The target is a DNA-binding MarR family transcriptional regulator from Hyphomicrobiales.

Target sequence: MYKLTDSVPYLLNRAGVRIAEVFAQRIAEDDLSVAMYRVLAMLKERRESTLGDLADVVSVEISTLSRLVGTLAKRKLVSRTRPEDNGRIVIVRLTPQGEALTERLMPLAVELERTAVHGMSAEEVAALKNALRRMHSNLPAISAKGKVAG

Starting nanobody, numbered sequentially rather than by an antibody scheme: QVQLVESGGGVVQPGRSLRLSCAASGSTKSIASMGWYRQAPGKQRELVASIYIETKYTNYADSVKGRFTISRDNSKNTMYLQMNSLKPEDTAVYYCYAEVKIRSEDDDEDLIRYWGQGTQVTVSS

In silico complex, binder last:
Amino acid sequence: MYKLTDSVPYLLNRAGVRIAEVFAQRIAEDDLSVAMYRVLAMLKERRESTLGDLADVVSVEISTLSRLVGTLAKRKLVSRTRPEDNGRIVIVRLTPQGEALTERLMPLAVELERTAVHGMSAEEVAALKNALRRMHSNLPAISAKGKVAG
Amino acid sequence: QVQLVESGGGVVQPGRSLRLSCAASGSTKSIASMGWYRQAPGKQRELVASIYIETKYTNYADSVKGRFTISRDNSKNTMYLQMNSLKPEDTAVYYCYAEVKIRSEDDDEDLIRYWGQGTQVTVSS
Repeated sequence: MYKLTDSVPYLLNRAGVRIAEVFAQRIAEDDLSVAMYRVLAMLKERRESTLGDLADVVSVEISTLSRLVGTLAKRKLVSRTRPEDNGRIVIVRLTPQGEALTERLMPLAVELERTAVHGMSAEEVAALKNALRRMHSNLPAISAKGKVAG
Repeated sequence: QVQLVESGGGVVQPGRSLRLSCAASGSTKSIASMGWYRQAPGKQRELVASIYIETKYTNYADSVKGRFTISRDNSKNTMYLQMNSLKPEDTAVYYCYAEVKIRSEDDDEDLIRYWGQGTQVTVSS
């Protein structure tokens, strides 16, 4: 018998929400949302990104991301650069202040992961990560035009 | 308006060094950062190194850390890239860039990026 409370989507969402709530509390002193942190962390990983590419990799609508990036820019944590010959493109990068903040906050994210998987073996954690990646790849990509990208 | 002129490219053997220069002219007081990108044939342009003018903060691609050093001569508005221990994988056209503040008194970090013409670096035996 299928039970919602034993389903993968339910368990995944419940764990994800709890993790986000705990992390939000840990970064509240820095006046950051979890969404803002995700943008900063992704930029640290990618060095720079167009606004469009960044929206795709953090799975956020471009209009929402544009507002988040605007807030981060006003806080001098990111810069928005337009090529001289193409003002339609916006390139986003961490500023030195954004780099420093992200480096200071990353240990909090690492500690949170360690707490969340406490008592799991290295093999269990690796299997969990692999299962999550497989779930993501099993689901079709959905474009703004409703096309499945595969 | 900013103009950038690169120099120092050339052909060298693996393990040797080159020093690239990028001279900036025009509205240079509003430059927030400068740096280098490179583009190998068939590849996307990638960041190599950057330097922020006010803070002197530097950033490097992982592939060049410890081998390349970016620096700036404040008196000449010239940026340098010292490239040591060159490898065939460093072969590319190297482009200098500058990011210029749109509004110098604004707290916003809105910039315009200007490019140099590029200089070829070829590392081959």

All structures and binding effects here are computed, not measured, and may be mistaken.

In the first round, what does E99Y/D110E/I112L/R113G do to the nanobody?

Prediction: It binds much more weakly than the starting baseline, with no reliable pose. In the baseline's CDR3, binder E99 and R113 form salt bridges with target R93 and E48, respectively. Tyrosine and glycine lack the charges for these, a plausible cause, though the swaps are not tested separately.

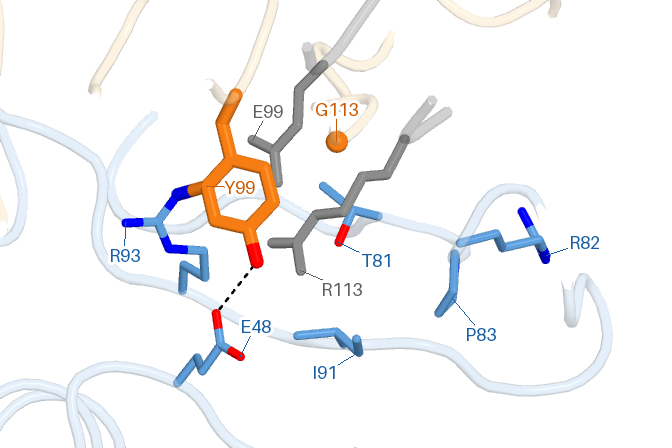
R113G and E99Y near target E48, T81 and R93, with old side chains gray, new ones orange and target residues blue. Dashes in these pictures mark polar contacts in a single prediction; the text counts only contacts that most of the models share.

How does S33T/E109G/I112V/R113E fare?

Prediction: Binding is far weaker, and the binder cannot be confidently placed. R113E would put a negative charge opposite target E48, likely turning attraction into repulsion. E109G may also loosen a stretch whose backbone bonds to target R80.

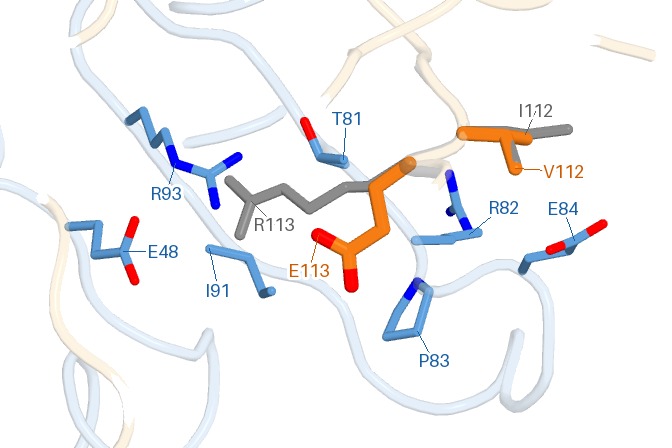
R113E and I112V near target E48, R82 and E84.

What about S50T/Y97V/E99A/R113L?

Prediction: The design binds much more weakly, its pose uncertain. In the baseline, binder Y97 hydrogen-bonds to target R93, E99 engages target T81 and R93, and R113 pairs with target E48. Nonpolar replacements cannot make these side-chain bonds.

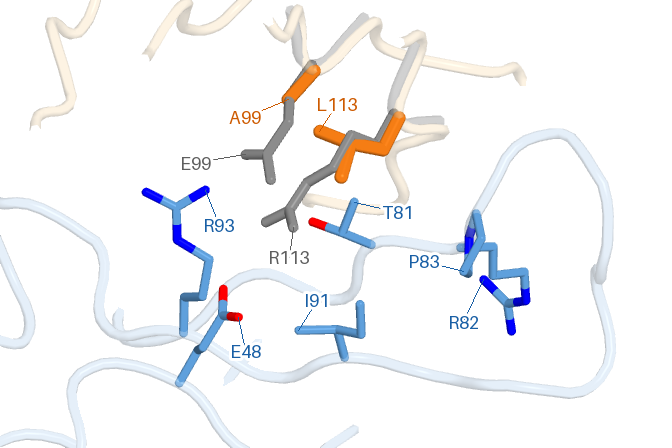
R113L and E99A near target E48, T81 and R93.

What follows from N59K/D110S?

Prediction: Binding weakens. The new CDR2 lysine forms a salt bridge with target E99 but sits near the like charges of target K44 and R47. Binder S110 gives up the salt bridge to target R80, and binder E99 loses its hydrogen bond to target T81. These costs seem to outweigh the gain.

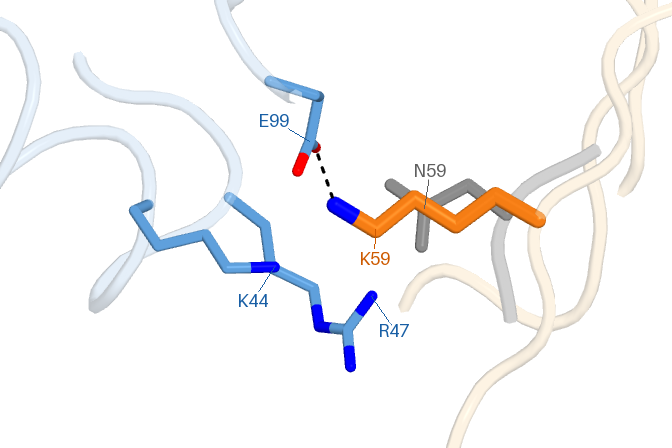
N59K among target K44, R47 and E99.

Where does Y52G/D108Y/I112T/Y114R lead?

Prediction: To far weaker binding and no dependable pose. Binder Y52, in CDR2, hydrogen-bonds to target R93 and the L94 backbone while resting on P96, and glycine has no side chain to do any of this. The swaps at 112 and 114 may also alter the packing against target E84.

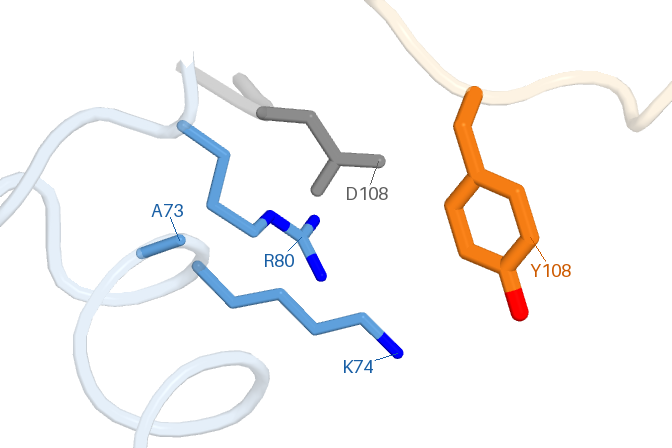
D108Y, overlaid on the baseline pose, near target A73, K74 and R80.

What happens with Y97R/L111I/R113Q?

Prediction: The binder holds much more weakly and finds no clear position. Y97R would bring a positive charge toward target R93, while R113Q removes the charge facing target E48. Isoleucine's branching might also disturb binder position 111, which pairs with the backbone of target R80 and R82.

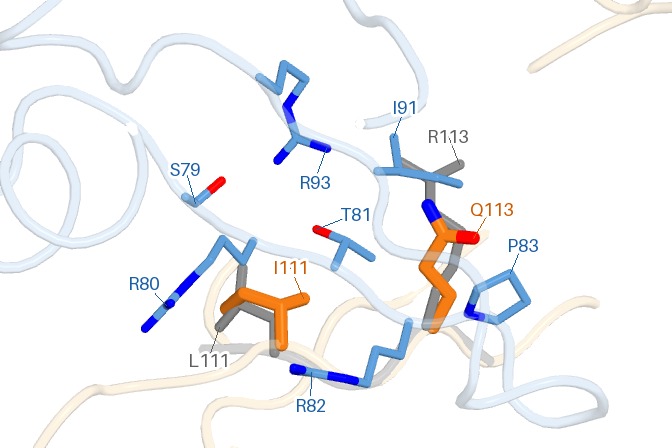
R113Q and L111I near target R80, T81, R82 and R93.

And with Y52K/D110Y/L111M?

Prediction: Binding drops sharply, leaving the pose unresolved. Lysine replaces a ring beside target R93 with a like charge, and binder Y110 cannot keep the salt bridge to target R80. Both changes seem ill-suited to an arginine-rich surface.

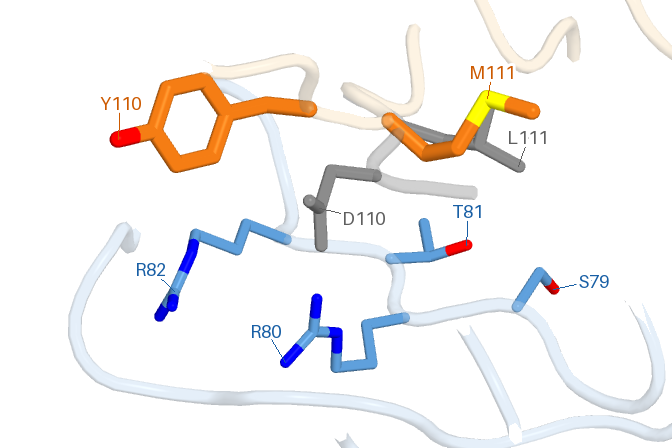
L111M and D110Y, overlaid on the baseline pose, near target S79 through R82.

How does Y52W/Y57T/D107E compare?

Prediction: It binds more tightly and becomes the baseline. Binder W52 trades tyrosine's hydrogen bonds for packing across target R93, T95 and P96, which may suit its broader ring. Binder T57 keeps contact with target P96 but leaves target E99, and binder E107 reaches target K76. Elsewhere, binder S33 replaces Y97 in bonding to target R93, and binder D108 gains a salt bridge to target R80. No single swap can claim the gain.

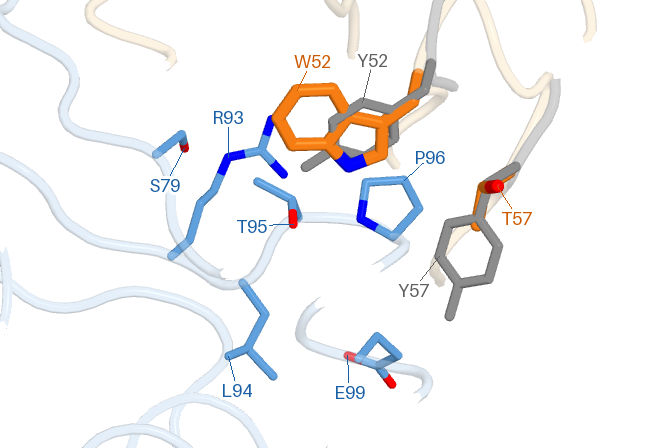
Y52W and Y57T near target R93, T95, P96 and E99.

What does the round with S33A/N59T/L111Q/Y114Q bring?

Prediction: Much weaker binding. Binder Q111 and Q114 add hydrogen bonds to target T81 and E84, but binder A33 cannot bond to target R93, and binder E109 loses its hold on target S79 and R80. Perhaps the two glutamines fit less well than leucine and tyrosine, though the contacts do not explain so large a drop.

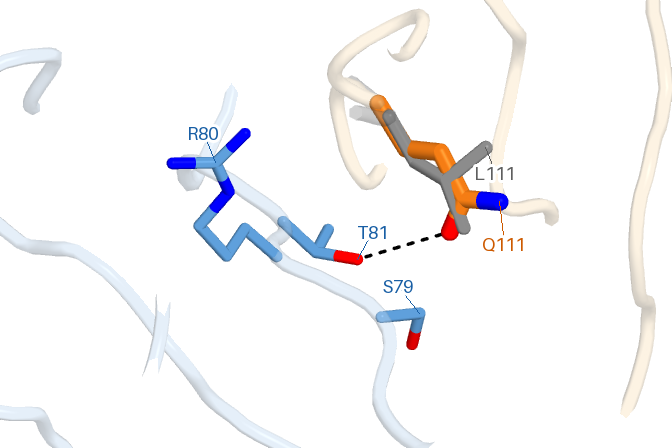
L111Q beside target S79, R80 and T81.

What is the effect of K56L/E99D?

Prediction: Binding tightens, and both swaps carry forward. The shorter binder D99 keeps the salt bridge to target R93 and still lies against T81, without hydrogen-bonding to it. Binder position 56 makes no lasting contact before or after, while framework L47 newly touches target E48. Removing a lysine could help against a basic surface, but the cause is unclear.

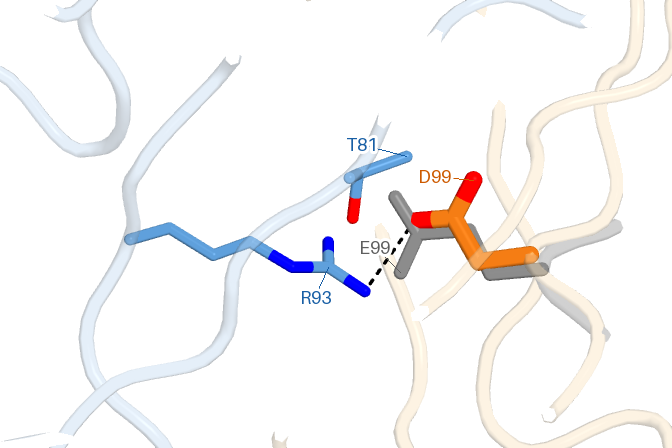
E99D with target T81 and R93.

Does S33T/D108I change anything?

Prediction: The design binds more weakly. Binder T33 loses serine's hydrogen bond to target R93, and I108 removes a negative charge without gaining a contact. Binder D99 also loses its salt bridge to target R93, and binder T55 its contact with target P96. Which change matters is unresolved.

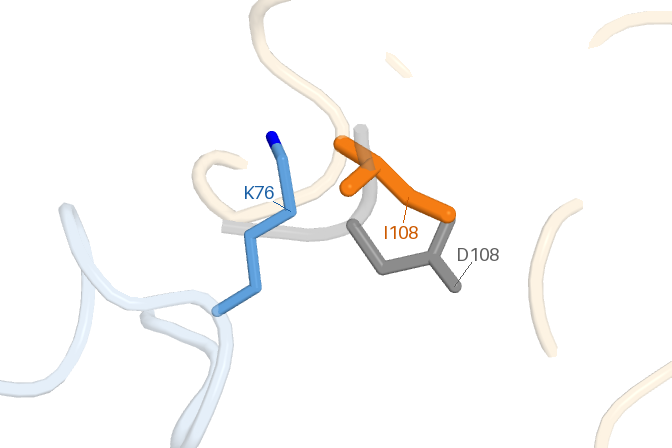
D108I near target K76.

How about E109D/I112L/R113T?

Prediction: Binding is far weaker, with no trustworthy pose. The swaps at 109 and 112 are conservative, which casts suspicion on R113T: threonine is short and uncharged, so it cannot replace arginine's salt bridge to target E48.

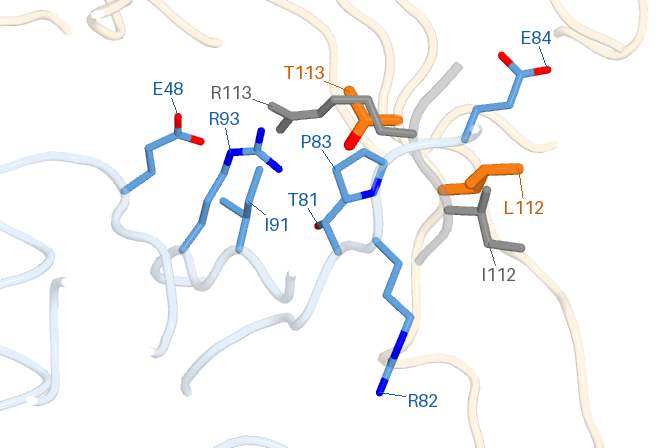
R113T and I112L near target E48, R82 and E84.

What comes of K29F/S33V/I53V/I102P?

Prediction: This design binds more tightly and is the new baseline. Binder positions 29, 53 and 102 make no steady target contact, and V33 only grazes target R93. Binder L47 and D110 gain packing on target R47 and R80, respectively, and binder D99 hydrogen-bonds to target T81. Yet D99's salt bridge to target R93 and binder E109's backbone bond to target R80 disappear. The benefit may be indirect, perhaps through loop shape.

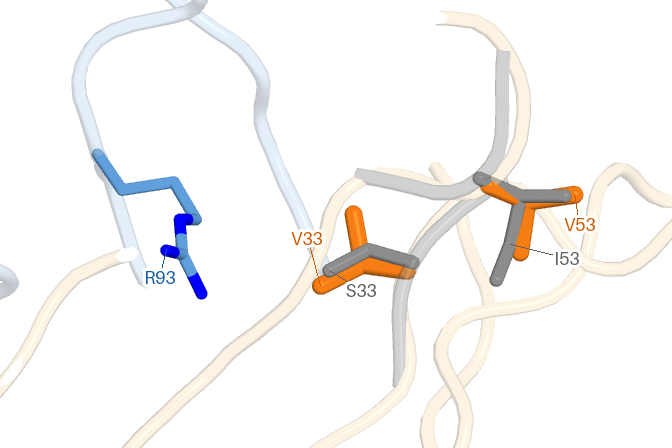
S33V and I53V near target R93.

What results from the round with S50Q/W52L/T55W/D110Q?

Prediction: The binder attaches more weakly. Its position 50 switches hydrogen-bond partners from target R93 to E48. Binder L52 reaches only target P96, although binder W55 now covers T95 and P96. Binder Q110 still touches target R80 and R82 but forfeits aspartate's salt bridges to them. The lost charge may matter, as may binder L47's lost contacts with target R47 and E48.

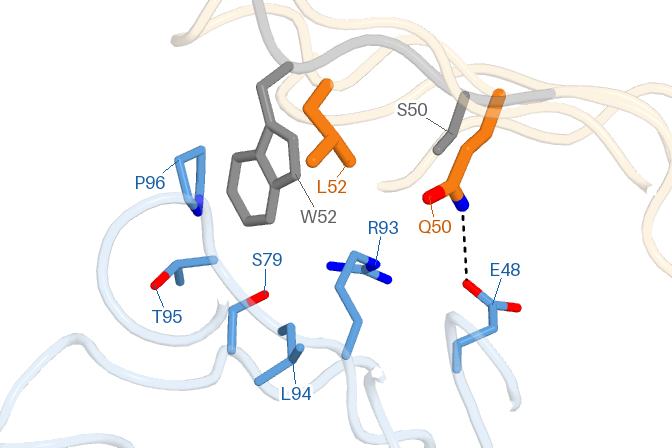
W52L and S50Q near target E48, R93, T95 and P96.

How does D99Q/I112V/R113G turn out?

Prediction: It binds much more weakly. Binder Q99 hydrogen-bonds to target T81 and R93, V112 still meets target E84, and G113 keeps the backbone bonds to target R82 and E84. The salt bridge to target E48 is gone, however, and the framework contacts around target R47 rearrange. Backbone pairing alone appears insufficient.

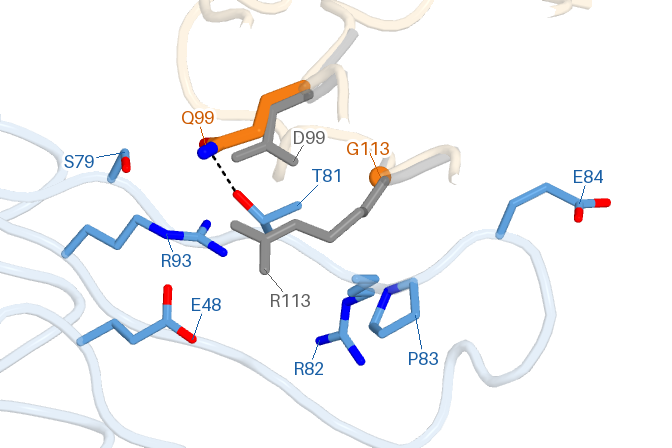
R113G and D99Q near target E48, T81 and R93.

What does W52R/D108F/D110E/R113L do?

Prediction: Binding weakens greatly, and no convincing pose emerges. Arginine replaces the ring lying on target T95 and P96, bringing positive charge near target R93. Binder L113 cannot pair with target E48, so several liabilities probably combine.

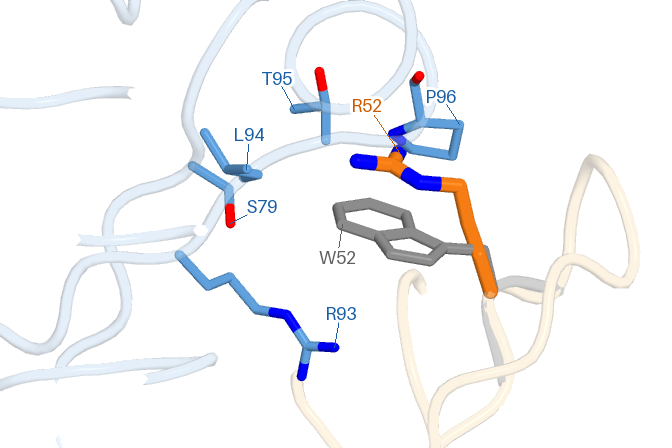
W52R, overlaid on the baseline pose, near target R93, T95 and P96.

The best design combines Y52W/Y57T/D107E, K56L/E99D and K29F/S33V/I53V/I102P. It is predicted to bind much more tightly than the start, with a confidently modelled interface.

Final sequence: QVQLVESGGGVVQPGRSLRLSCAASGSTFSIAVMGWYRQAPGKQRELVASIWVETLTTNYADSVKGRFTISRDNSKNTMYLQMNSLKPEDTAVYYCYADVKPRSEDEDEDLIRYWGQGTQVTVSS

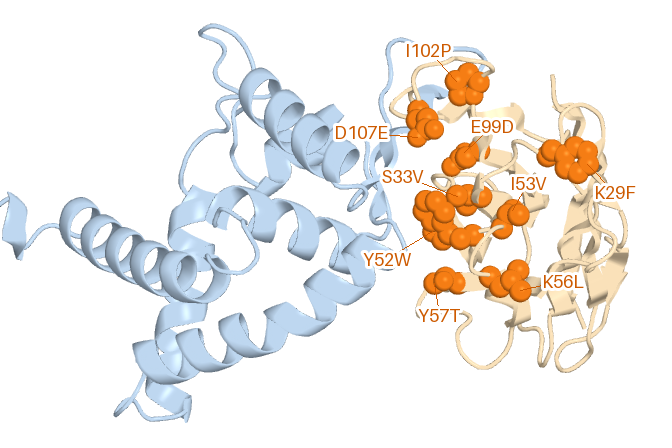
The whole final complex, with the target pale blue, the binder pale orange and changed side chains as orange spheres.

The predictions favor a CDR3 that pairs its backbone with target R80, R82 and E84 through binder L111 and R113. They favor keeping arginine at 113 opposite target E48: every design replacing it is predicted to bind far more weakly, though always alongside other swaps. Aspartate at binder 110 suits target R80 and R82, an acidic residue at binder 99 suits the region of target T81 and R93, and binder I112 and Y114 supply packing against target E84.

They also favor a large aromatic at binder 52 over target T95 and P96, hydrogen-bonding side chains at binder 50 and 97 for target R93, and binder Y37, L47 and N59 around target R47 and E48. They argue against adding positive charge near the target's arginines, removing the binder's paired charges, or relying on extra hydrogen bonds alone to improve predicted binding.